The target is PriB from Nitrosomonas, a protein involved in restarting DNA replication.

Its sequence is: MIPNPDPESSINRNQVIISGTITDLASPRYTPAGLMIAEFKLSHCSNQQEAGIQRRIEFEFEAIAIAETAEKIIRIGSGSNVEITGFIAKKNRLSNQLVLHVRDTRII

The starting design is an 88-residue helical minibinder: SSEELEEYLRFAGLGKEEAERIFEDFFRGRSARRAREKRRAVEEGVPVYFEREEFREFRRFAIRKLGEAEREGRLPRPYRRLLRRLRQ

Structure prediction before any mutation:
Amino acid sequence: MIPNPDPESSINRNQVIISGTITDLASPRYTPAGLMIAEFKLSHCSNQQEAGIQRRIEFEFEAIAIAETAEKIIRIGSGSNVEITGFIAKKNRLSNQLVLHVRDTRII
Amino acid sequence: SSEELEEYLRFAGLGKEEAERIFEDFFRGRSARRAREKRRAVEEGVPVYFEREEFREFRRFAIRKLGEAEREGRLPRPYRRLLRRLRQ
């Protein structure tokens, strides 16, 4: 028998898979507990088909990584092409700006 | 809100009241603009991040303050975790 999934887990899904180039990689910052913070932009370019129409999609999206993932982003460095798995959150509770939080990244 | 601040401080291993006291003491005598900026962030529940050199100063300060409390046998468990993390 497979247990029923937690309804809150279902409702709380927030996952993004996206690739692009690391740009505007800032010098590391640190939380009060000493966890490294990597702040950068993901420069994305793709071709998408929507309603039979081919569109070129280009944008930059603000991203943040923490701890081991931040160290990895720093090692990979600005200019590298990566695939990111993560989630979206507000920049802070007072902001309407959205930021991508990196859970995992790999060079592509 | 106090829930967001507590979640942030749980991530950092501090209770709200102790974190506010440590930050208040740390910012005393430093750049007035930066001190006000970071204290306001704590009060409003906005994430507090340090540049590398400021973090090194904060780390030494926090280790000293938390270490004093530890030697007196009055350091709660979350703060003991923070102290261990900072010393690494």

The site on PriB centers on the stretch from P28 to I37, where two strands flank a short loop at P32 and A33. It also takes in strand residues I64 and I66 and a second loop, N92 to L94. Every structure and binding outcome here is predicted by computer, and none is measured. Mutations are always in the binder, and each design is built on the current lead, initially the starting design.

Binder F58, in helix 4, rests against target P32. Does F58->R hurt or help predicted binding? It hurts badly. The design has no reliable placement on PriB, plausibly because a charged, flexible arginine is a poor substitute for a flat aromatic face against a proline ring.

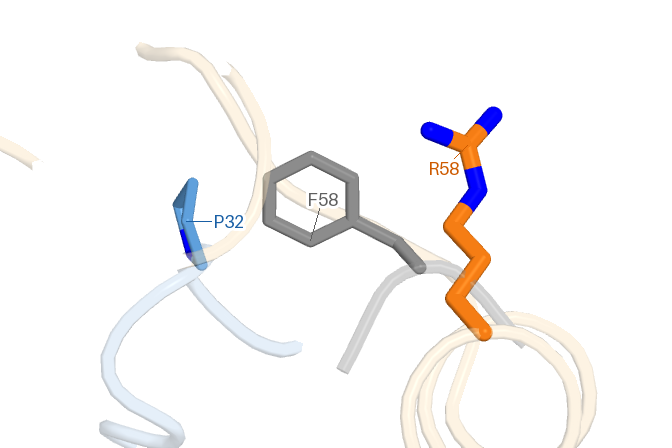
F58->R beside target P32, with the old side chain gray, the new one orange and target residues blue. Here and below, any dashes link polar atoms that lie close in one sampled model; the discussion ignores those that don't recur across predictions.

Binder F50 makes a backbone-to-backbone hydrogen bond with target Y30 and leans on target P32. Binder L86 meets target A33, while binder Y8 has no steady contact. Is the design with Y8->A, F50->W and L86->A predicted to bind more strongly? No, it appears to bind far more weakly. No dependable complex emerges. Tryptophan may crowd the proline, or the alanines may leave gaps.

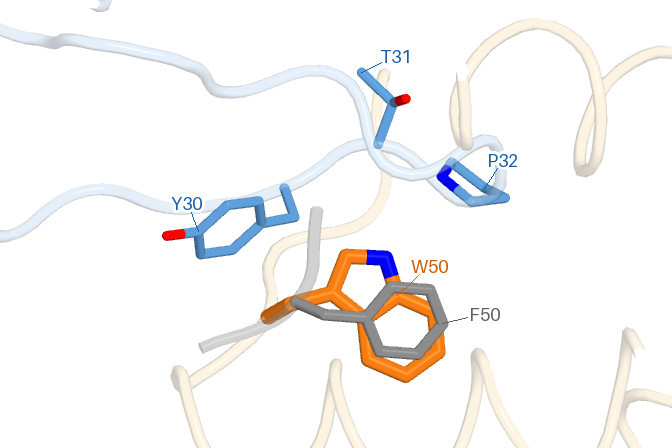
F50->W laid onto the lead's pose, with target Y30, T31 and P32.

Binder Y49 reaches from a loop across target R29, T31 and I37. Should you expect Y49->G to boost binding? No, expect a decline. The binder's position becomes uncertain. Glycine removes a ring that covers the strand surface, and it probably loosens the loop too.

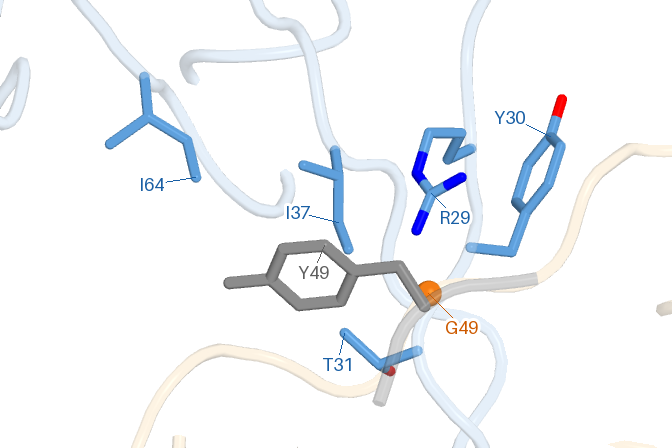
Y49->G with target R29, Y30, T31, I37 and I64.

Binder F11 grazes target A33. Binder E44 has a backbone hydrogen bond with target R93, which binder G45 just brushes. Do F11->Y, E44->P and G45->P hurt or help modelled binding? They hurt. The pose is unresolved, perhaps because consecutive prolines distort the end of helix 3, where that bond forms.

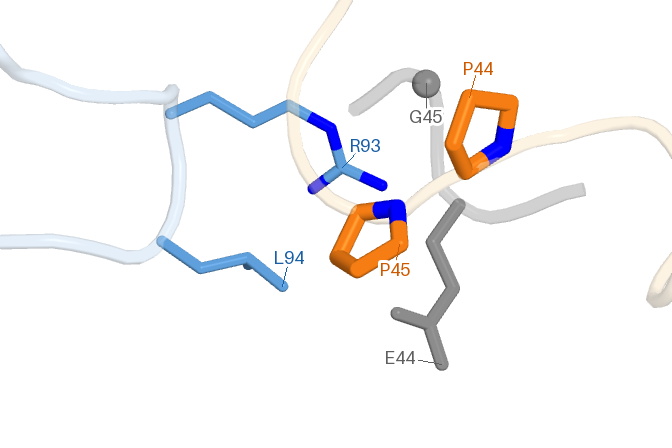
E44->P and G45->P laid onto the lead's pose, with target R93 and L94.

Binder F23 and F50 both press on target P32, and binder R85 lies against target A33. Are F23->M, F50->Y and R85->W predicted to tighten binding? No, it appears much weaker. With no trustworthy pose to inspect, one guess is that altering two rings around the proline spoils their fit.

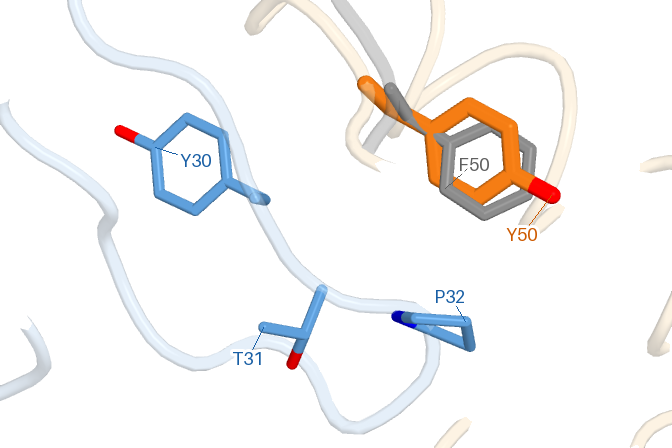
F50->Y near target Y30, T31 and P32.

Binder V46, F50 and L86 sit against target N92, P32 and A33, respectively. Should you expect a boost from V46->S, F50->Y and L86->V? No, expect a steep decline. The binder again finds no convincing placement. Tyrosine at 50 recurs, which makes its hydroxyl a suspect, but the other mutations also remove nonpolar surface.

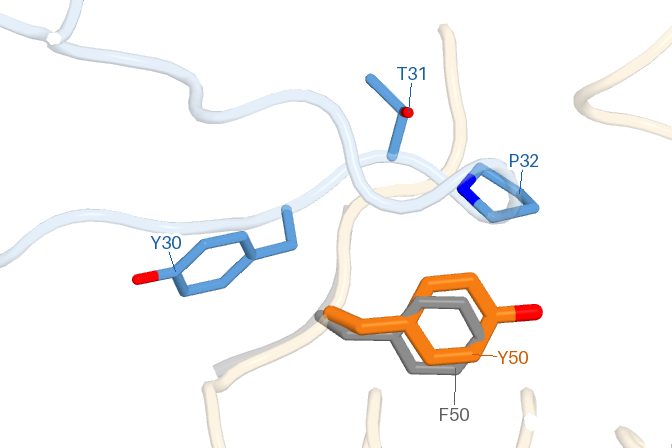
F50->Y alongside target Y30, T31 and P32.

Binder G45 skims target R93, while binder F50 and F58 share target P32. Do G45->K, F50->Q and F58->V hurt or help predicted binding? They hurt greatly. No clear bound arrangement remains, and the loss of two aromatic partners for the proline is a likely cause.

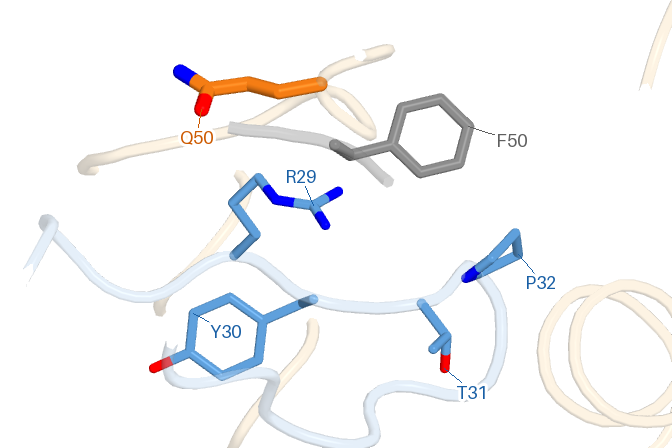
F50->Q with target R29, Y30, T31 and P32.

Binder A12 lightly touches target P32 and A33, binder K38 has no steady contact, and binder F55 lies on target Y30 and G34. Is the design with A12->G, K38->F and F55->Y predicted to bind more strongly? Yes, it appears to, and it becomes the current lead. The mutated positions keep the same contacts, so these do not explain the gain or single out a mutation. In this lead, binder E44 and V46 also rest on target L94.

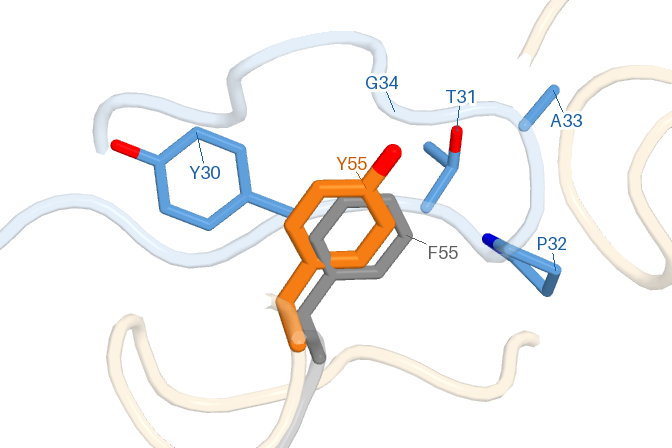
F55->Y with target residues Y30 through G34.

Binder E44, at the end of helix 3, has a backbone hydrogen bond with target R93 and touches target L94. Should you expect E44->D to boost binding? Yes, a boost is likely, and the current lead now includes D44. Both contacts persist, leaving the cause unclear. The shorter side chain may hold the same negative charge near the arginine with less flexibility.

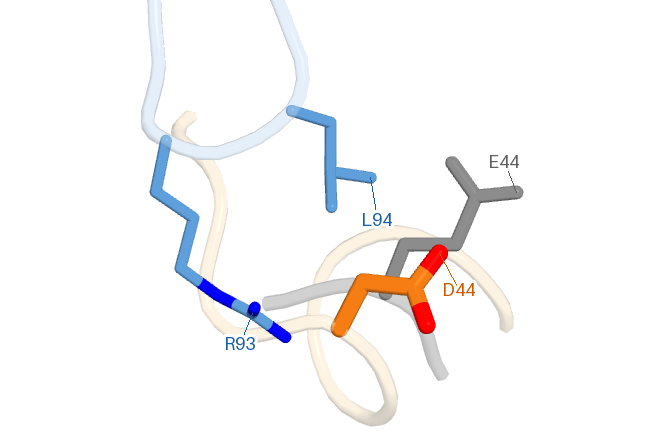
E44->D beside target R93 and L94.

Binder G12 grazes target P32 and A33, binder G13 has no stable contact, and binder V46 nestles against target N92 and L94. Do G12->V, G13->D and V46->E hurt or help computed binding? They hurt severely. Binder E46 gains a hydrogen bond to target N92, but both it and binder D44 lose target L94, and neither binder V12 nor D13 holds a contact. The new bond probably cannot repay the lost nonpolar packing.

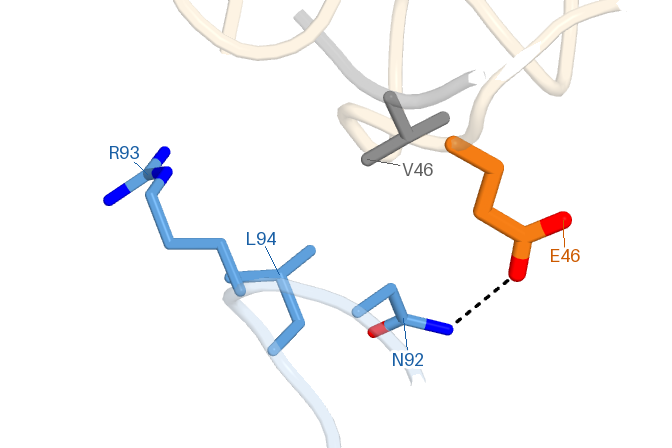
V46->E with target N92, R93 and L94.

Binder E51 lies along target R29, with binder G13 and V46 placed as before. Are G13->D, V46->E and E51->S predicted to strengthen binding? No, it appears far weaker. Binder E46 keeps target N92 but loses L94. Binder S51 leaves target R29 and only brushes target Y30, to which binder R52 gains a hydrogen bond. Lost packing again seems costly, although the repeated G13->D could also disturb its loop.

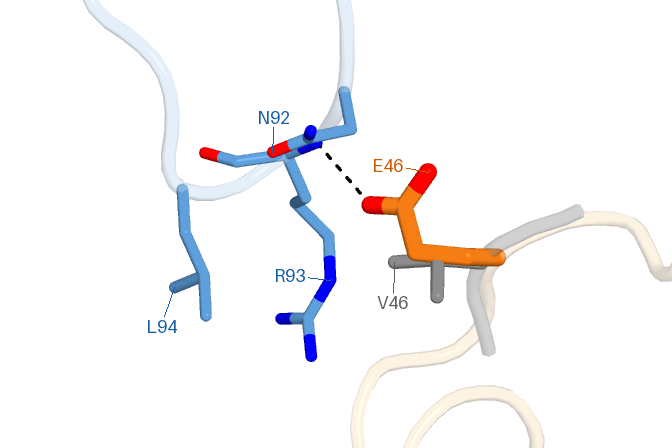
V46->E next to target N92, R93 and L94.

Binder L9 and P47 skim target T31 and N92, respectively, while binder F50 engages target Y30 and P32. Should you expect a boost from L9->F, P47->T and F50->L? No, expect a large decline. Binder L50 keeps the backbone bond but no longer covers the proline, which binder F9 only grazes. Binder T47 has no steady contact, and binder V46 loses target L94. This suggests that the backbone bond needs side-chain packing around it.

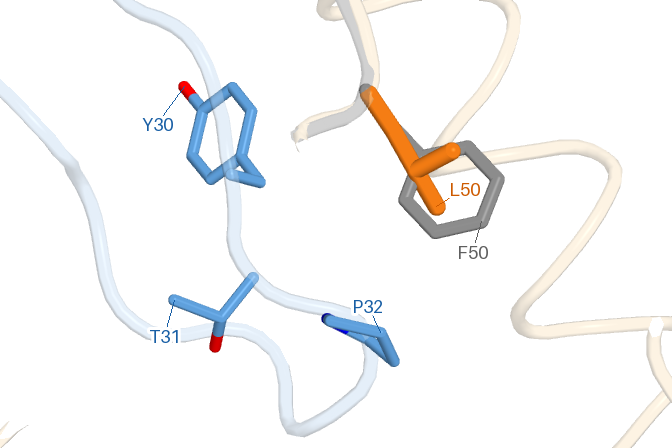
F50->L with target Y30, T31 and P32.

Binder Y8 has no steady partner, binder F11 brushes target P32, and binder G12 brushes target P32 and A33. Do Y8->F, F11->L and G12->V hurt or help predicted binding? They hurt a great deal. Binder F8 settles onto target P32 and A33, but binder L11 and V12 lose touch, and binder V46 slips off target L94. Branched valine may fit poorly in a loop that accepts alanine or glycine.

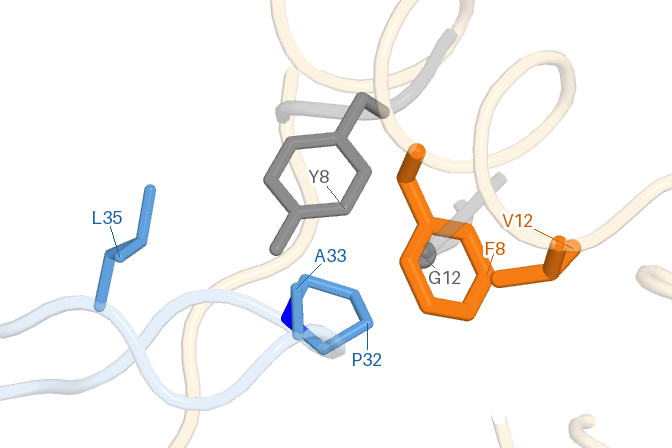
Y8->F and G12->V near target P32, A33 and L35.

Binder Y49 spans target R29, T31 and I37, binder L82 meets target A33, and binder Y8 has no lasting contact. Is the design with Y8->F, Y49->Q and L82->Y predicted to bind more strongly? No, it appears to bind more weakly. Binder Q49 hydrogen-bonds to target R29 but gives up target T31, which binder F50 picks up. Binder Y82 shifts to target P32 and bonds to its backbone, while binder F8 finds no partner. Binder D44 loses its bond with target R93, and binder V46 and E51 lose target L94 and R29, respectively. The new bonds seem to come at the expense of the wider fit.

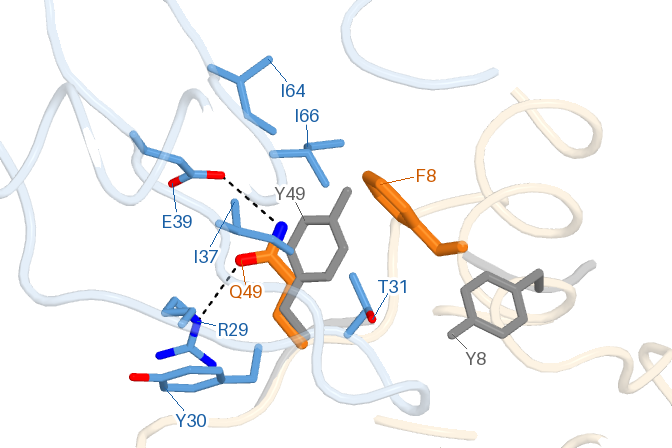
Y49->Q and Y8->F with target residues including R29, T31 and I37.

Binder G45 grazes target R93, binder V46 contacts target N92 and L94, and binder F58 covers target P32. Should you expect G45->W, V46->T and F58->Y to boost binding? No, expect a sharp decline. The complex cannot be placed with confidence. Hydroxyls at two nonpolar contacts could be responsible, as could a bulky tryptophan in the loop.

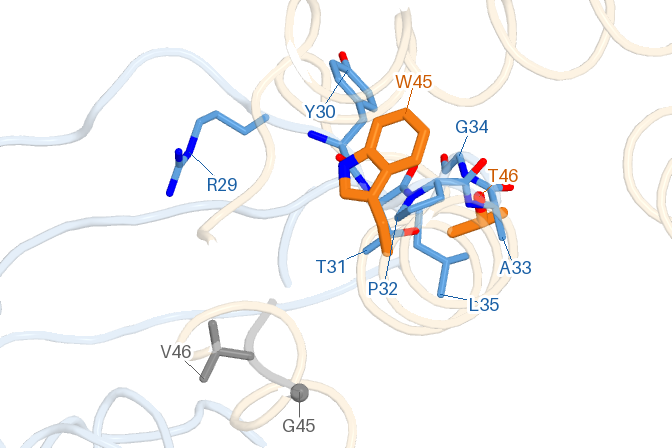
V46->T and G45->W laid onto the lead's pose, with target residues R29 through L35.

Binder Y8 lacks a steady contact, binder L9 skims target T31, and binder F58 sits on target P32. Do Y8->F, L9->I and F58->R hurt or help modelled binding? They hurt heavily. No credible pose appears. Since F58->R alone has the same effect on the starting design, it is the likeliest cause.

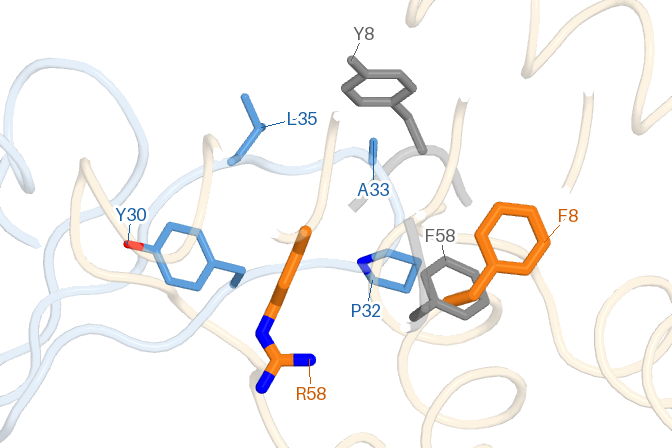
Y8->F and F58->R laid onto the lead's pose, with target Y30, P32, A33 and L35.

Binder R10 and G45 only just reach target P32 and R93, respectively, and binder Y8 has no regular partner. Are Y8->M, R10->L and G45->D predicted to strengthen binding? Yes, it appears stronger, and this design becomes the current lead. Binder M8 now rests on target A33, while binder L10 and D45 remain marginal contacts. Flexible methionine may fit the small alanine well, and aspartate may favor the nearby arginine, but no design separates these effects.

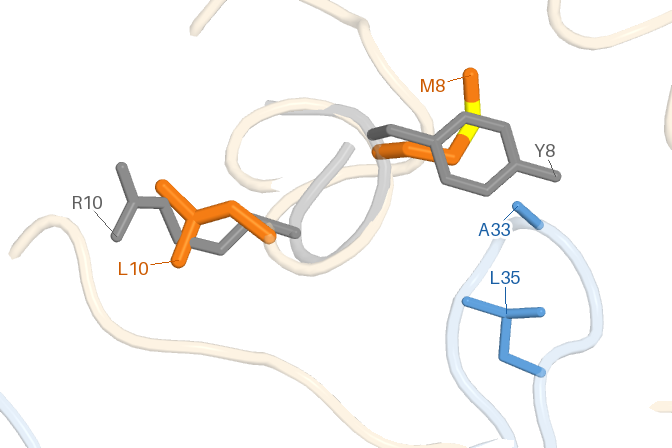
Y8->M and R10->L with target A33 and L35.

This last lead is the best design overall, with a confidently modelled interface and far better predicted binding than the start. It carries Y8->M, R10->L, A12->G, K38->F, E44->D, G45->D and F55->Y.

Its sequence is: SSEELEEMLLFGGLGKEEAERIFEDFFRGRSARRAREFRRAVEDDVPVYFEREEYREFRRFAIRKLGEAEREGRLPRPYRRLLRRLRQ

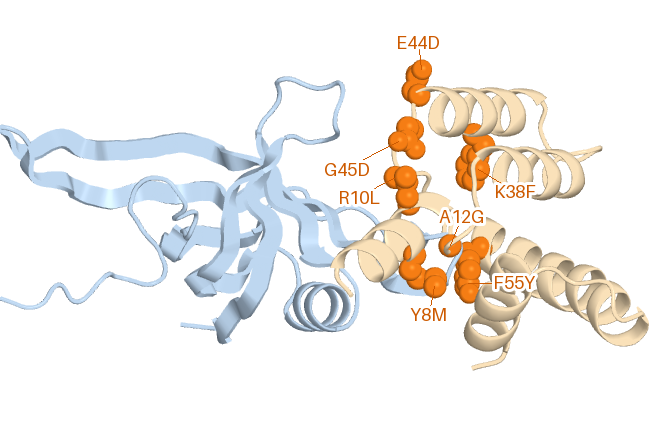
The final complex, with the target pale blue, the binder pale orange and side chains that differ from the start as orange spheres.

The predictions favor a binder that wraps target P32 and A33 in largely nonpolar surface. Binder F23, V48, F50 and F58 surround the proline, while binder M8, L82, R85 and L86 cover the alanine. Along the strands, they favor an aromatic residue at binder 49, the backbone bond from binder F50 to target Y30, and a ring at binder 55 over target Y30 and G34. At the target's N92 to L94 loop, they favor a short acid at binder 44 and a compact nonpolar side chain at binder 46.

The evidence is firmest for binder D44, Y49 and F58, whose positions are each mutated alone. The predictions argue against arginine at 58 and glycine at 49. Less directly, they argue against replacing F50, putting polar residues at 46, valine at 12 or prolines at 44 and 45, and trading established packing for an extra hydrogen bond.